# Side-chain changes in an antibody Fv modelled against a winged helix-turn-helix regulator

The starting design is an antibody Fv directed at a winged helix-turn-helix transcriptional regulator from Prevotellaceae, possibly a single domain of it.

Starting design: VH: QVQLVQSGAEVKKPGSSVKVSCKASGGTFSNYEVGWVRQAPGQGLEWVGSVIPISGKANYARKFQGRVTITADKSSNIAYMELTSLRFEDTAVYYCARDESELYGPIQLFSLHDLDVWGQGTTVTVSS VL: QSALTQPPSASGSPGQSVTISCTGTYNRETLLLDYSWYQQHAGKVPKLMIFEDSERPSGVPDRFSGSKSGNTASLTVSGLQAEDEADYYCSSHAVLVGELVFGGGTKLTVL

Target: MEGTTKHKECPIHYYPTRKGGQKTKETILRLIASNPSISSIEMAKTIGINRSAISKHLKKLKEEGIIERQGPAKGGIWKIR

Binder residues are marked HC (heavy chain) or LC (light chain), and unmarked residues belong to the target. Numbering is sequential along each chain and follows no antibody scheme. All structures and binding outcomes are computational estimates; none has been measured.

CDR-H3 lies across the target's K23, E26, T27 and R30, with salt bridges from HC D99 to K23 and HC D114 to K19. LC L31, LC L33 and LC L96 cover a hydrophobic patch formed by L29, A33, I66 and I80, while LC E52 pairs with R18. This design is the first incumbent, the running best on which each trial builds.

## Trial 1: HC L109W + HC S111I + HC H113Y + LC E52L

Flag on this combination: predicted affinity loss. HC W109 reaches target L31, but HC I111 gives up a side-chain hydrogen bond to K23, HC Y113 loses those to Q22 and E26, and LC L52 cedes the R18 salt bridge to LC E55. LC L31 also leaves the hydrophobic patch. The added packing apparently fails to repay these losses.

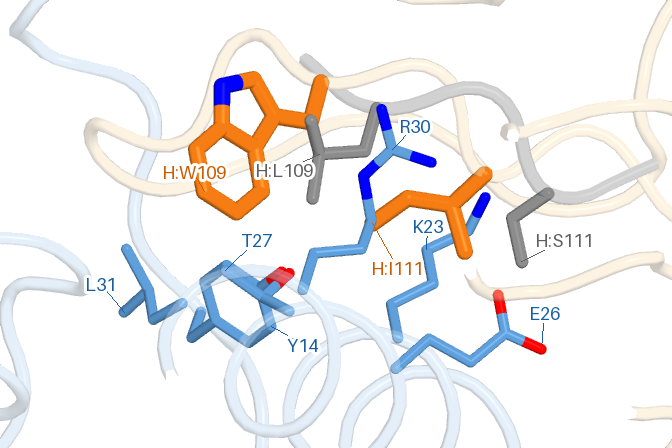
HC S111I and HC L109W near target K23, E26, T27 and R30, with old side chains gray, new ones orange and target residues blue. In every panel, a dashed line is a polar contact in that particular model; a bond that most other predictions lack is treated as absent in the text.

## Trial 2: HC T28W + HC E100G

This pair is expected to weaken the complex. Neither original residue has a steady target contact, and afterward HC G100 merely grazes R18. The contacts do not explain the result, although glycine may loosen CDR-H3.

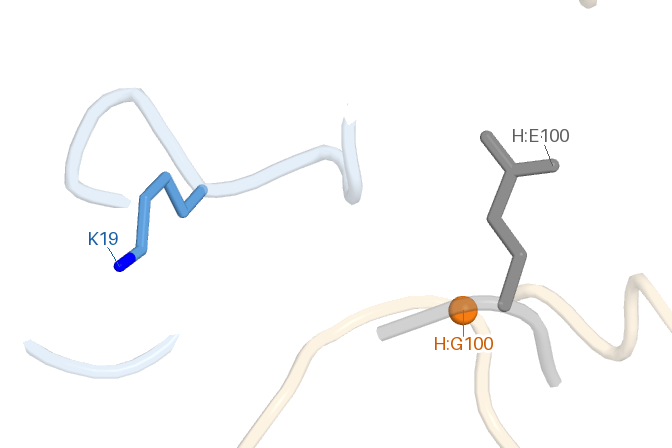
HC E100G beside target K19.

## Trial 3: HC G105R + HC I107V + LC L31W + LC G98K

Predicted binding for this variant is far weaker than for the incumbent. The complex cannot be placed reliably, so its new contacts are unknown. Tryptophan may crowd the site LC L31 occupies against L29 and I80, and LC K98 may repel R30.

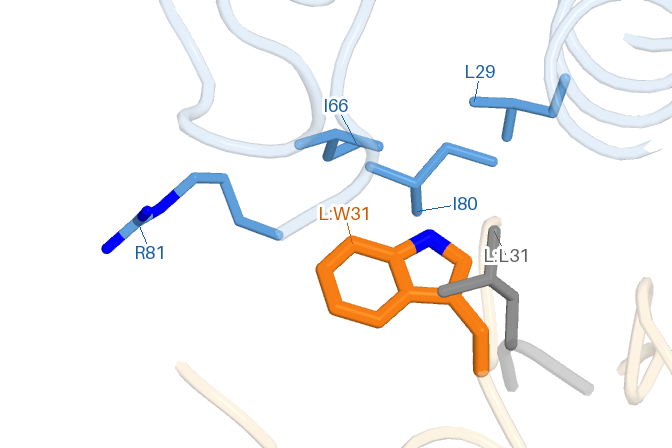
LC L31W with target L29, I66, I80 and R81.

## Trial 4: HC E100P + HC P106L + HC I107L + HC H113D

These changes are flagged for a predicted loss of affinity. The Fv shifts, and the new leucines lose the packing of HC P106 on Y14 and I47 and of HC I107 on T27 and T46. HC D113 drops the hydrogen bonds to Q22 and E26, plausibly because a carboxylate is a poor partner for glutamate.

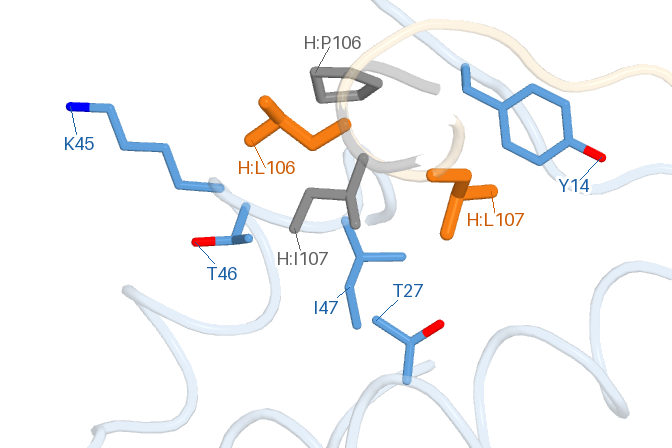
HC P106L and HC I107L with target Y14, T27, T46 and I47.

## Trial 5: LC L33I + LC F51D + LC V95K + LC G98Y

This set is expected to weaken the complex greatly. No dependable binding arrangement emerges. In the incumbent, LC L33 rests on I66, and LC V95 lies against E26 and L29 with its backbone bonded to R30. Lysine in place of that valine could put positive charge beside R30, though no single change is isolated.

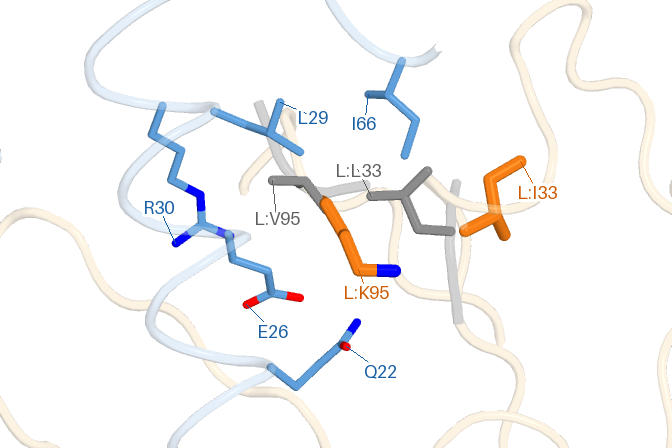
LC V95K and LC L33I with target E26, L29, R30 and I66.

## Trial 6: HC P106N + LC R28K + LC D34S + LC H93L

Modelled binding is stronger than for the incumbent, and all four changes carry forward. LC K28 keeps the packing on R81 without arginine's close approach to K79. LC S34 forfeits a salt bridge to K25 and a hydrogen bond to Q22, but removes an acid next to E26.

Relief of like-charge repulsion may outweigh the costs, which include the LC H93 hydrogen bond to R30 and the HC P106 packing on Y14 and I47. The pose also moves, further blurring individual credit.

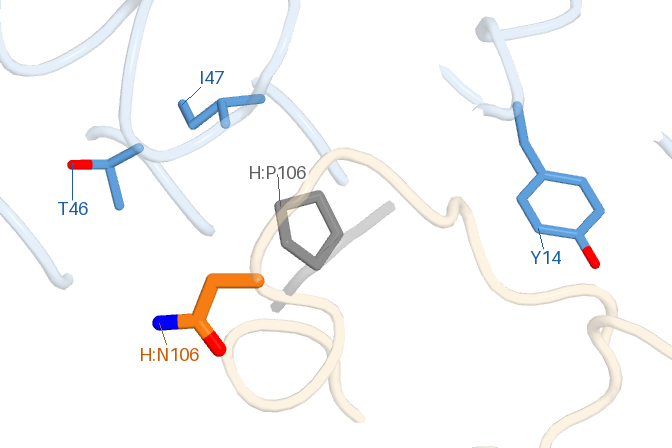
HC P106N with target Y14, T46 and I47.

## Trial 7: HC Y104R + HC S111T

Flag on this pair: little predicted effect on affinity. HC R104 exchanges packing on P16 for packing on Y15 and a main-chain hydrogen bond with H13. HC T111 leans on K23 but loses serine's hydrogen bond to R30. These trades appear to cancel, and the incumbent stays.

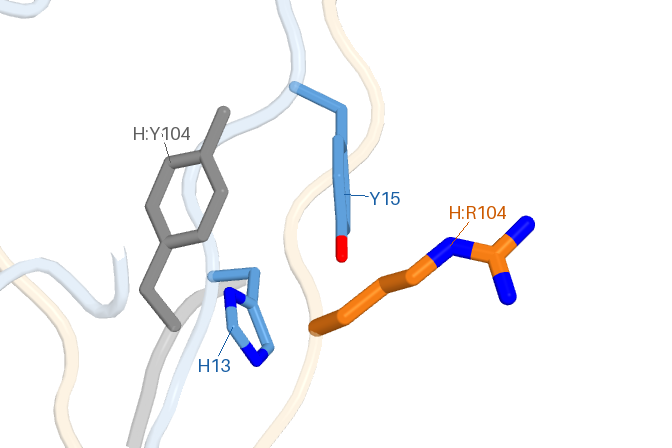
HC Y104R with target H13 and Y15, the old binder superposed on the new pose.

## Trial 8: HC Y104F + LC G98E

These changes are expected to strengthen the complex, and both are kept. Where glycine has no steady contact, LC E98 lies against R30 and forms a salt bridge with it. HC F104, lacking tyrosine's hydroxyl, leaves P16 and brushes I49 as the Fv resettles. The charge pair is a plausible source of the gain, even though HC S111 loses its bond to R30.

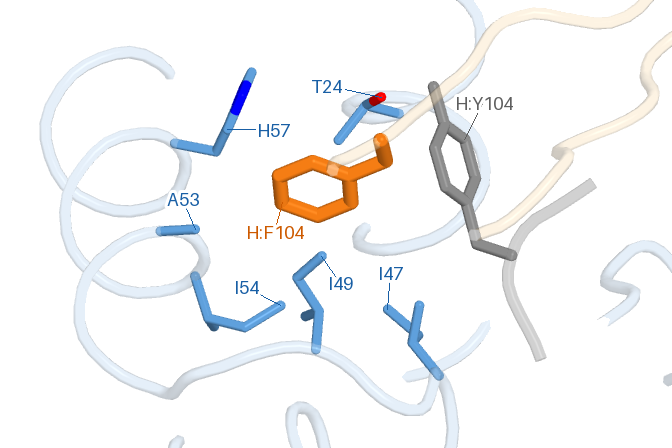
HC Y104F with target I47, I49 and A53, the old binder superposed on the new pose.

## Trial 9: HC L103A + HC L109I

Computed binding strength exceeds the incumbent's, so this variant replaces it. HC L109 contacts T27, whereas the β-branched HC I109 fits against K23, T24 and I47. HC position 103 has no steady contact before or after. Better nonpolar packing by isoleucine is the likelier explanation, but alanine could help indirectly through loop shape.

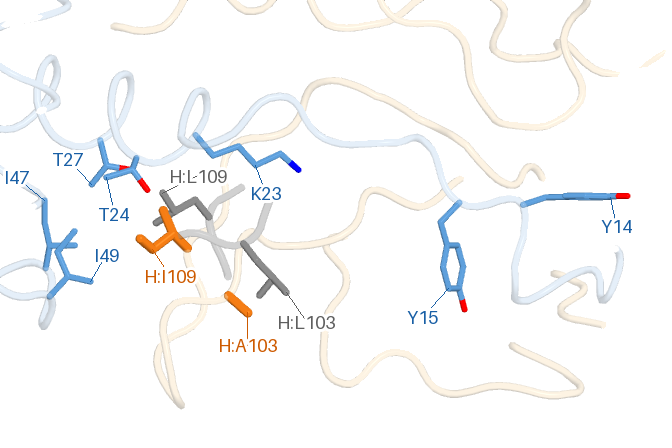
HC L109I and HC L103A with target K23, T24, T27 and I47.

## Trial 10: HC I109L + HC H113D + LC S34D + LC V95F

This combination is flagged for a large predicted affinity loss. The modelled placement is too uncertain to assign contacts. Both new aspartates could face acidic E26, one replacing its hydrogen-bond partner HC H113. The HC I109 packing may also be lost, and LC F95 may be too bulky for valine's site.

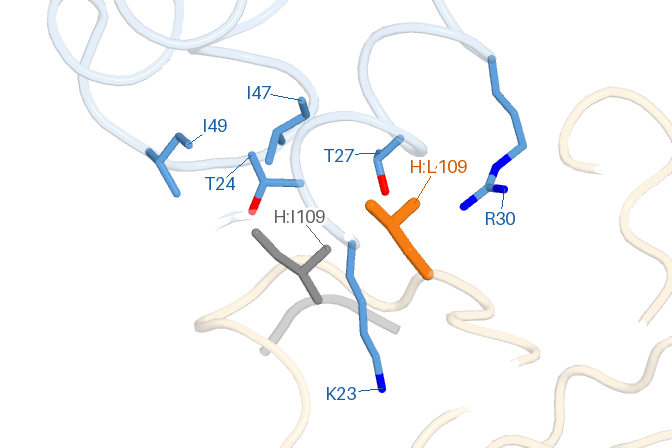
HC I109L with target K23, T24, T27 and I47, the variant superposed on the earlier design's pose.

## Trial 11: HC R98I + LC E52Q

This pair is expected to leave the complex about as stable as before, and is not adopted. HC position 98 makes no steady contact with either side chain. LC Q52 trades Q22 for packing on R18 and K19 and a hydrogen bond to the K19 backbone. LC L31 slips off L29, perhaps offsetting that gain.

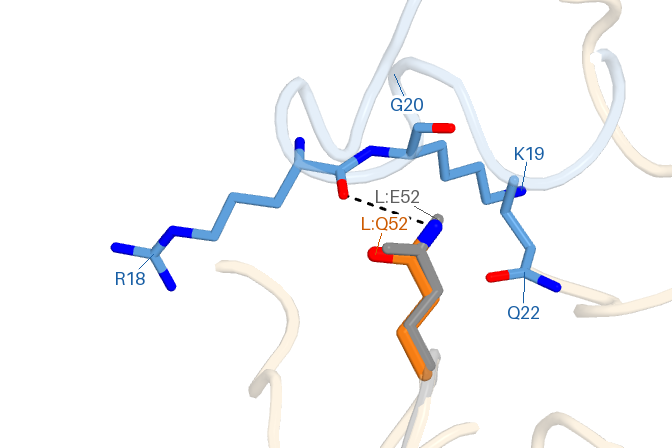
LC E52Q with target R18, K19 and Q22.

## Trial 12: HC L112F + HC H113N + LC T30N + LC E98G

Predicted binding falls far below the incumbent's. HC N113 loses histidine's hydrogen bond to E26, and LC G98 loses the salt bridge to R30. In the altered pose, LC L31 also leaves L29 and I80. The other two changed positions make no steady contact either way, so losing both polar anchors is the more likely cause.

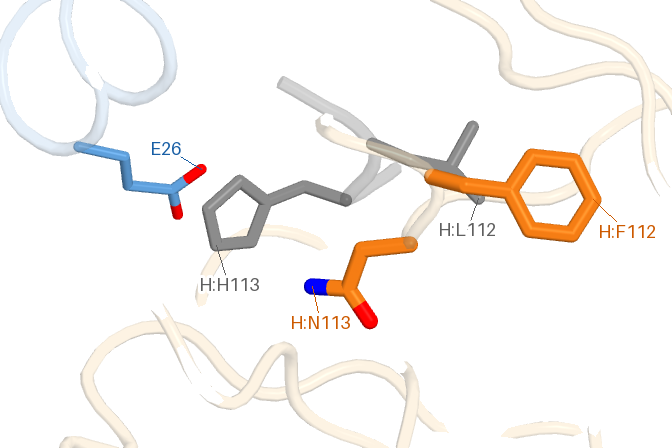
HC H113N and HC L112F with target E26.

## Trial 13: HC E100D + LC E52L

Flag on these changes: predicted affinity essentially unchanged. HC D100 loses a backbone hydrogen bond to K23, and HC S111 loses its bond to E26 as the Fv shifts. LC L52 keeps Q22 and adds R18 and K19, whose long aliphatic stems may offer compensating packing. The incumbent is retained.

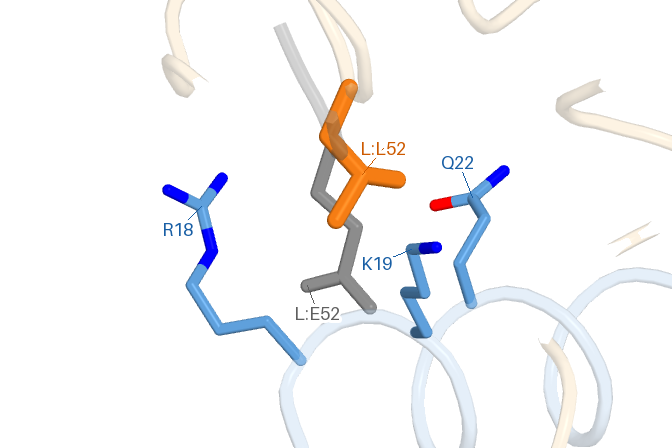
LC E52L with target R18, K19 and Q22.

## Trial 14: LC P57D + LC L93A

This pair is expected to weaken the complex substantially. LC L93 only skims E26 and R30, and alanine loses even that, while LC D57 newly grazes K19. Such faint contacts hardly explain so large an effect. Leucine may brace neighboring loops, since the pose moves and HC I109, HC H113 and LC L31 each lose some of their earlier packing.

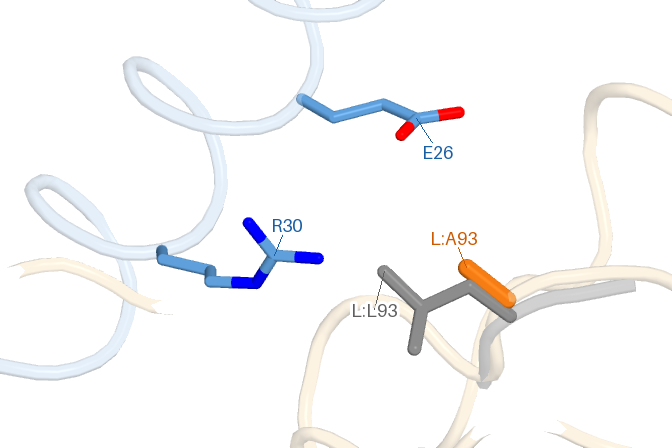
LC L93A with target E26 and R30, the old binder superposed on the new pose.

## Trial 15: HC I109V + LC F51D

Modelled binding is weaker than for the incumbent. HC V109, a carbon shorter, loses the fit against K23, T24 and I47 and only brushes T27 and R30. LC D51 turns a glancing contact with R18 into salt bridges with R18 and K19. In the shifted pose, these apparently do not make up for the lost packing.

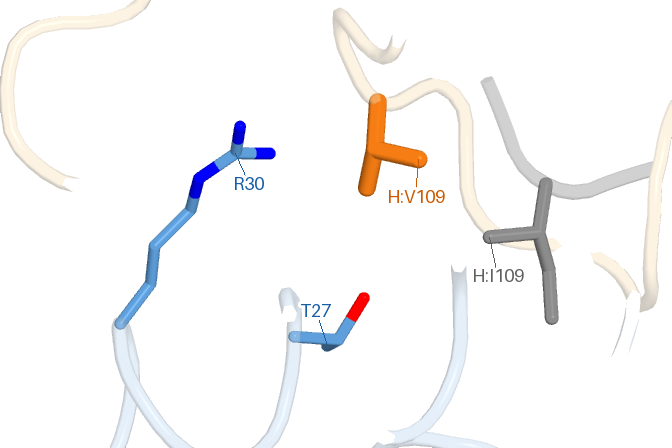
HC I109V with target T27 and R30, the old binder superposed on the new pose.

## Trial 16: LC L31I + LC F51I

These changes are flagged for a large predicted loss of affinity. LC L31 sits against L29 and I80, but isoleucine only grazes the patch, and the Fv moves so that LC L33 meets L29. LC position 51 touches R18 lightly in both designs. The patch seems sensitive to side-chain branching, though a structural role for the framework residue LC F51 remains possible.

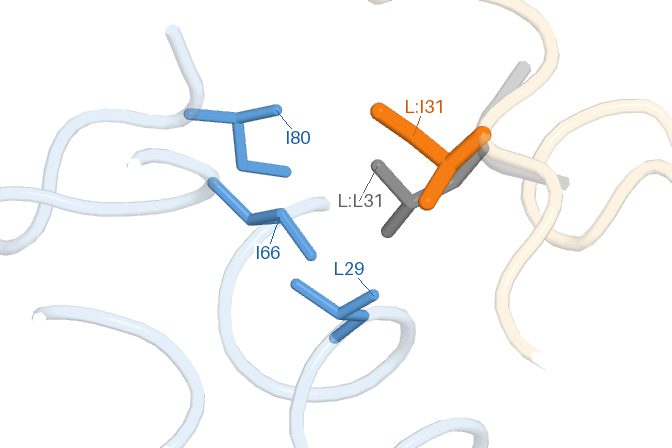
LC L31I with target L29, I66 and I80, the old binder superposed on the new pose.

## Final design: HC L103A + HC Y104F + HC P106N + HC L109I + LC R28K + LC D34S + LC H93L + LC G98E

The best design combines the changes from trials 6, 8 and 9. It has a confidently modelled interface and is predicted to bind far more strongly than the start.

Final sequence: VH: QVQLVQSGAEVKKPGSSVKVSCKASGGTFSNYEVGWVRQAPGQGLEWVGSVIPISGKANYARKFQGRVTITADKSSNIAYMELTSLRFEDTAVYYCARDESEAFGNIQIFSLHDLDVWGQGTTVTVSS VL: QSALTQPPSASGSPGQSVTISCTGTYNKETLLLSYSWYQQHAGKVPKLMIFEDSERPSGVPDRFSGSKSGNTASLTVSGLQAEDEADYYCSSLAVLVEELVFGGGTKLTVL

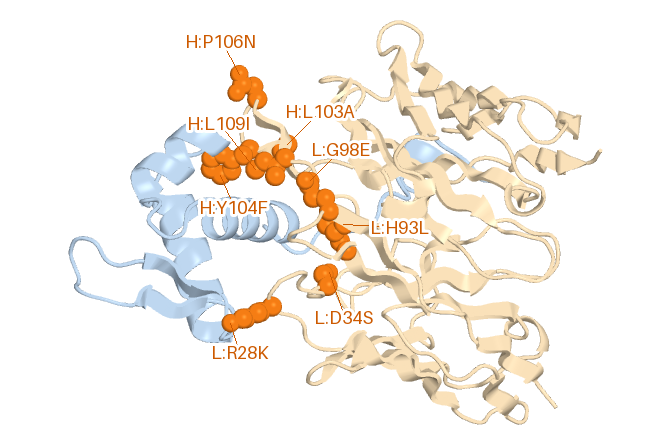
The whole final complex, with the target pale blue, the binder pale orange and side chains that differ from the start as orange spheres.

## What the predictions favor

The predictions favor complementary polar partners along the target's charged helix: HC D99 for K23, HC H113 for E26 and LC E98 for R30. In the final model, HC S111 also hydrogen-bonds to E26 and R30, and HC E102 to the backbone of Q22 through T24.

Around this core they favor closely fitted hydrophobic side chains. HC I109 lies against K23, T24 and I47, and HC F104 settles on I49, N50 and A53 in the final model. LC L31, LC L33 and LC L96 cover the hydrophobic patch, with LC V95 alongside and LC L93 as possible support. LC position 52 appears more tolerant, accepting glutamine or leucine in variants that stay level.

They disfavor acids near E26, bases near R30, and changes of size or branching at HC I109 and LC L31. Every variant that replaces HC H113 also fares worse. Because all changes come in combinations, these position-level preferences remain inferences.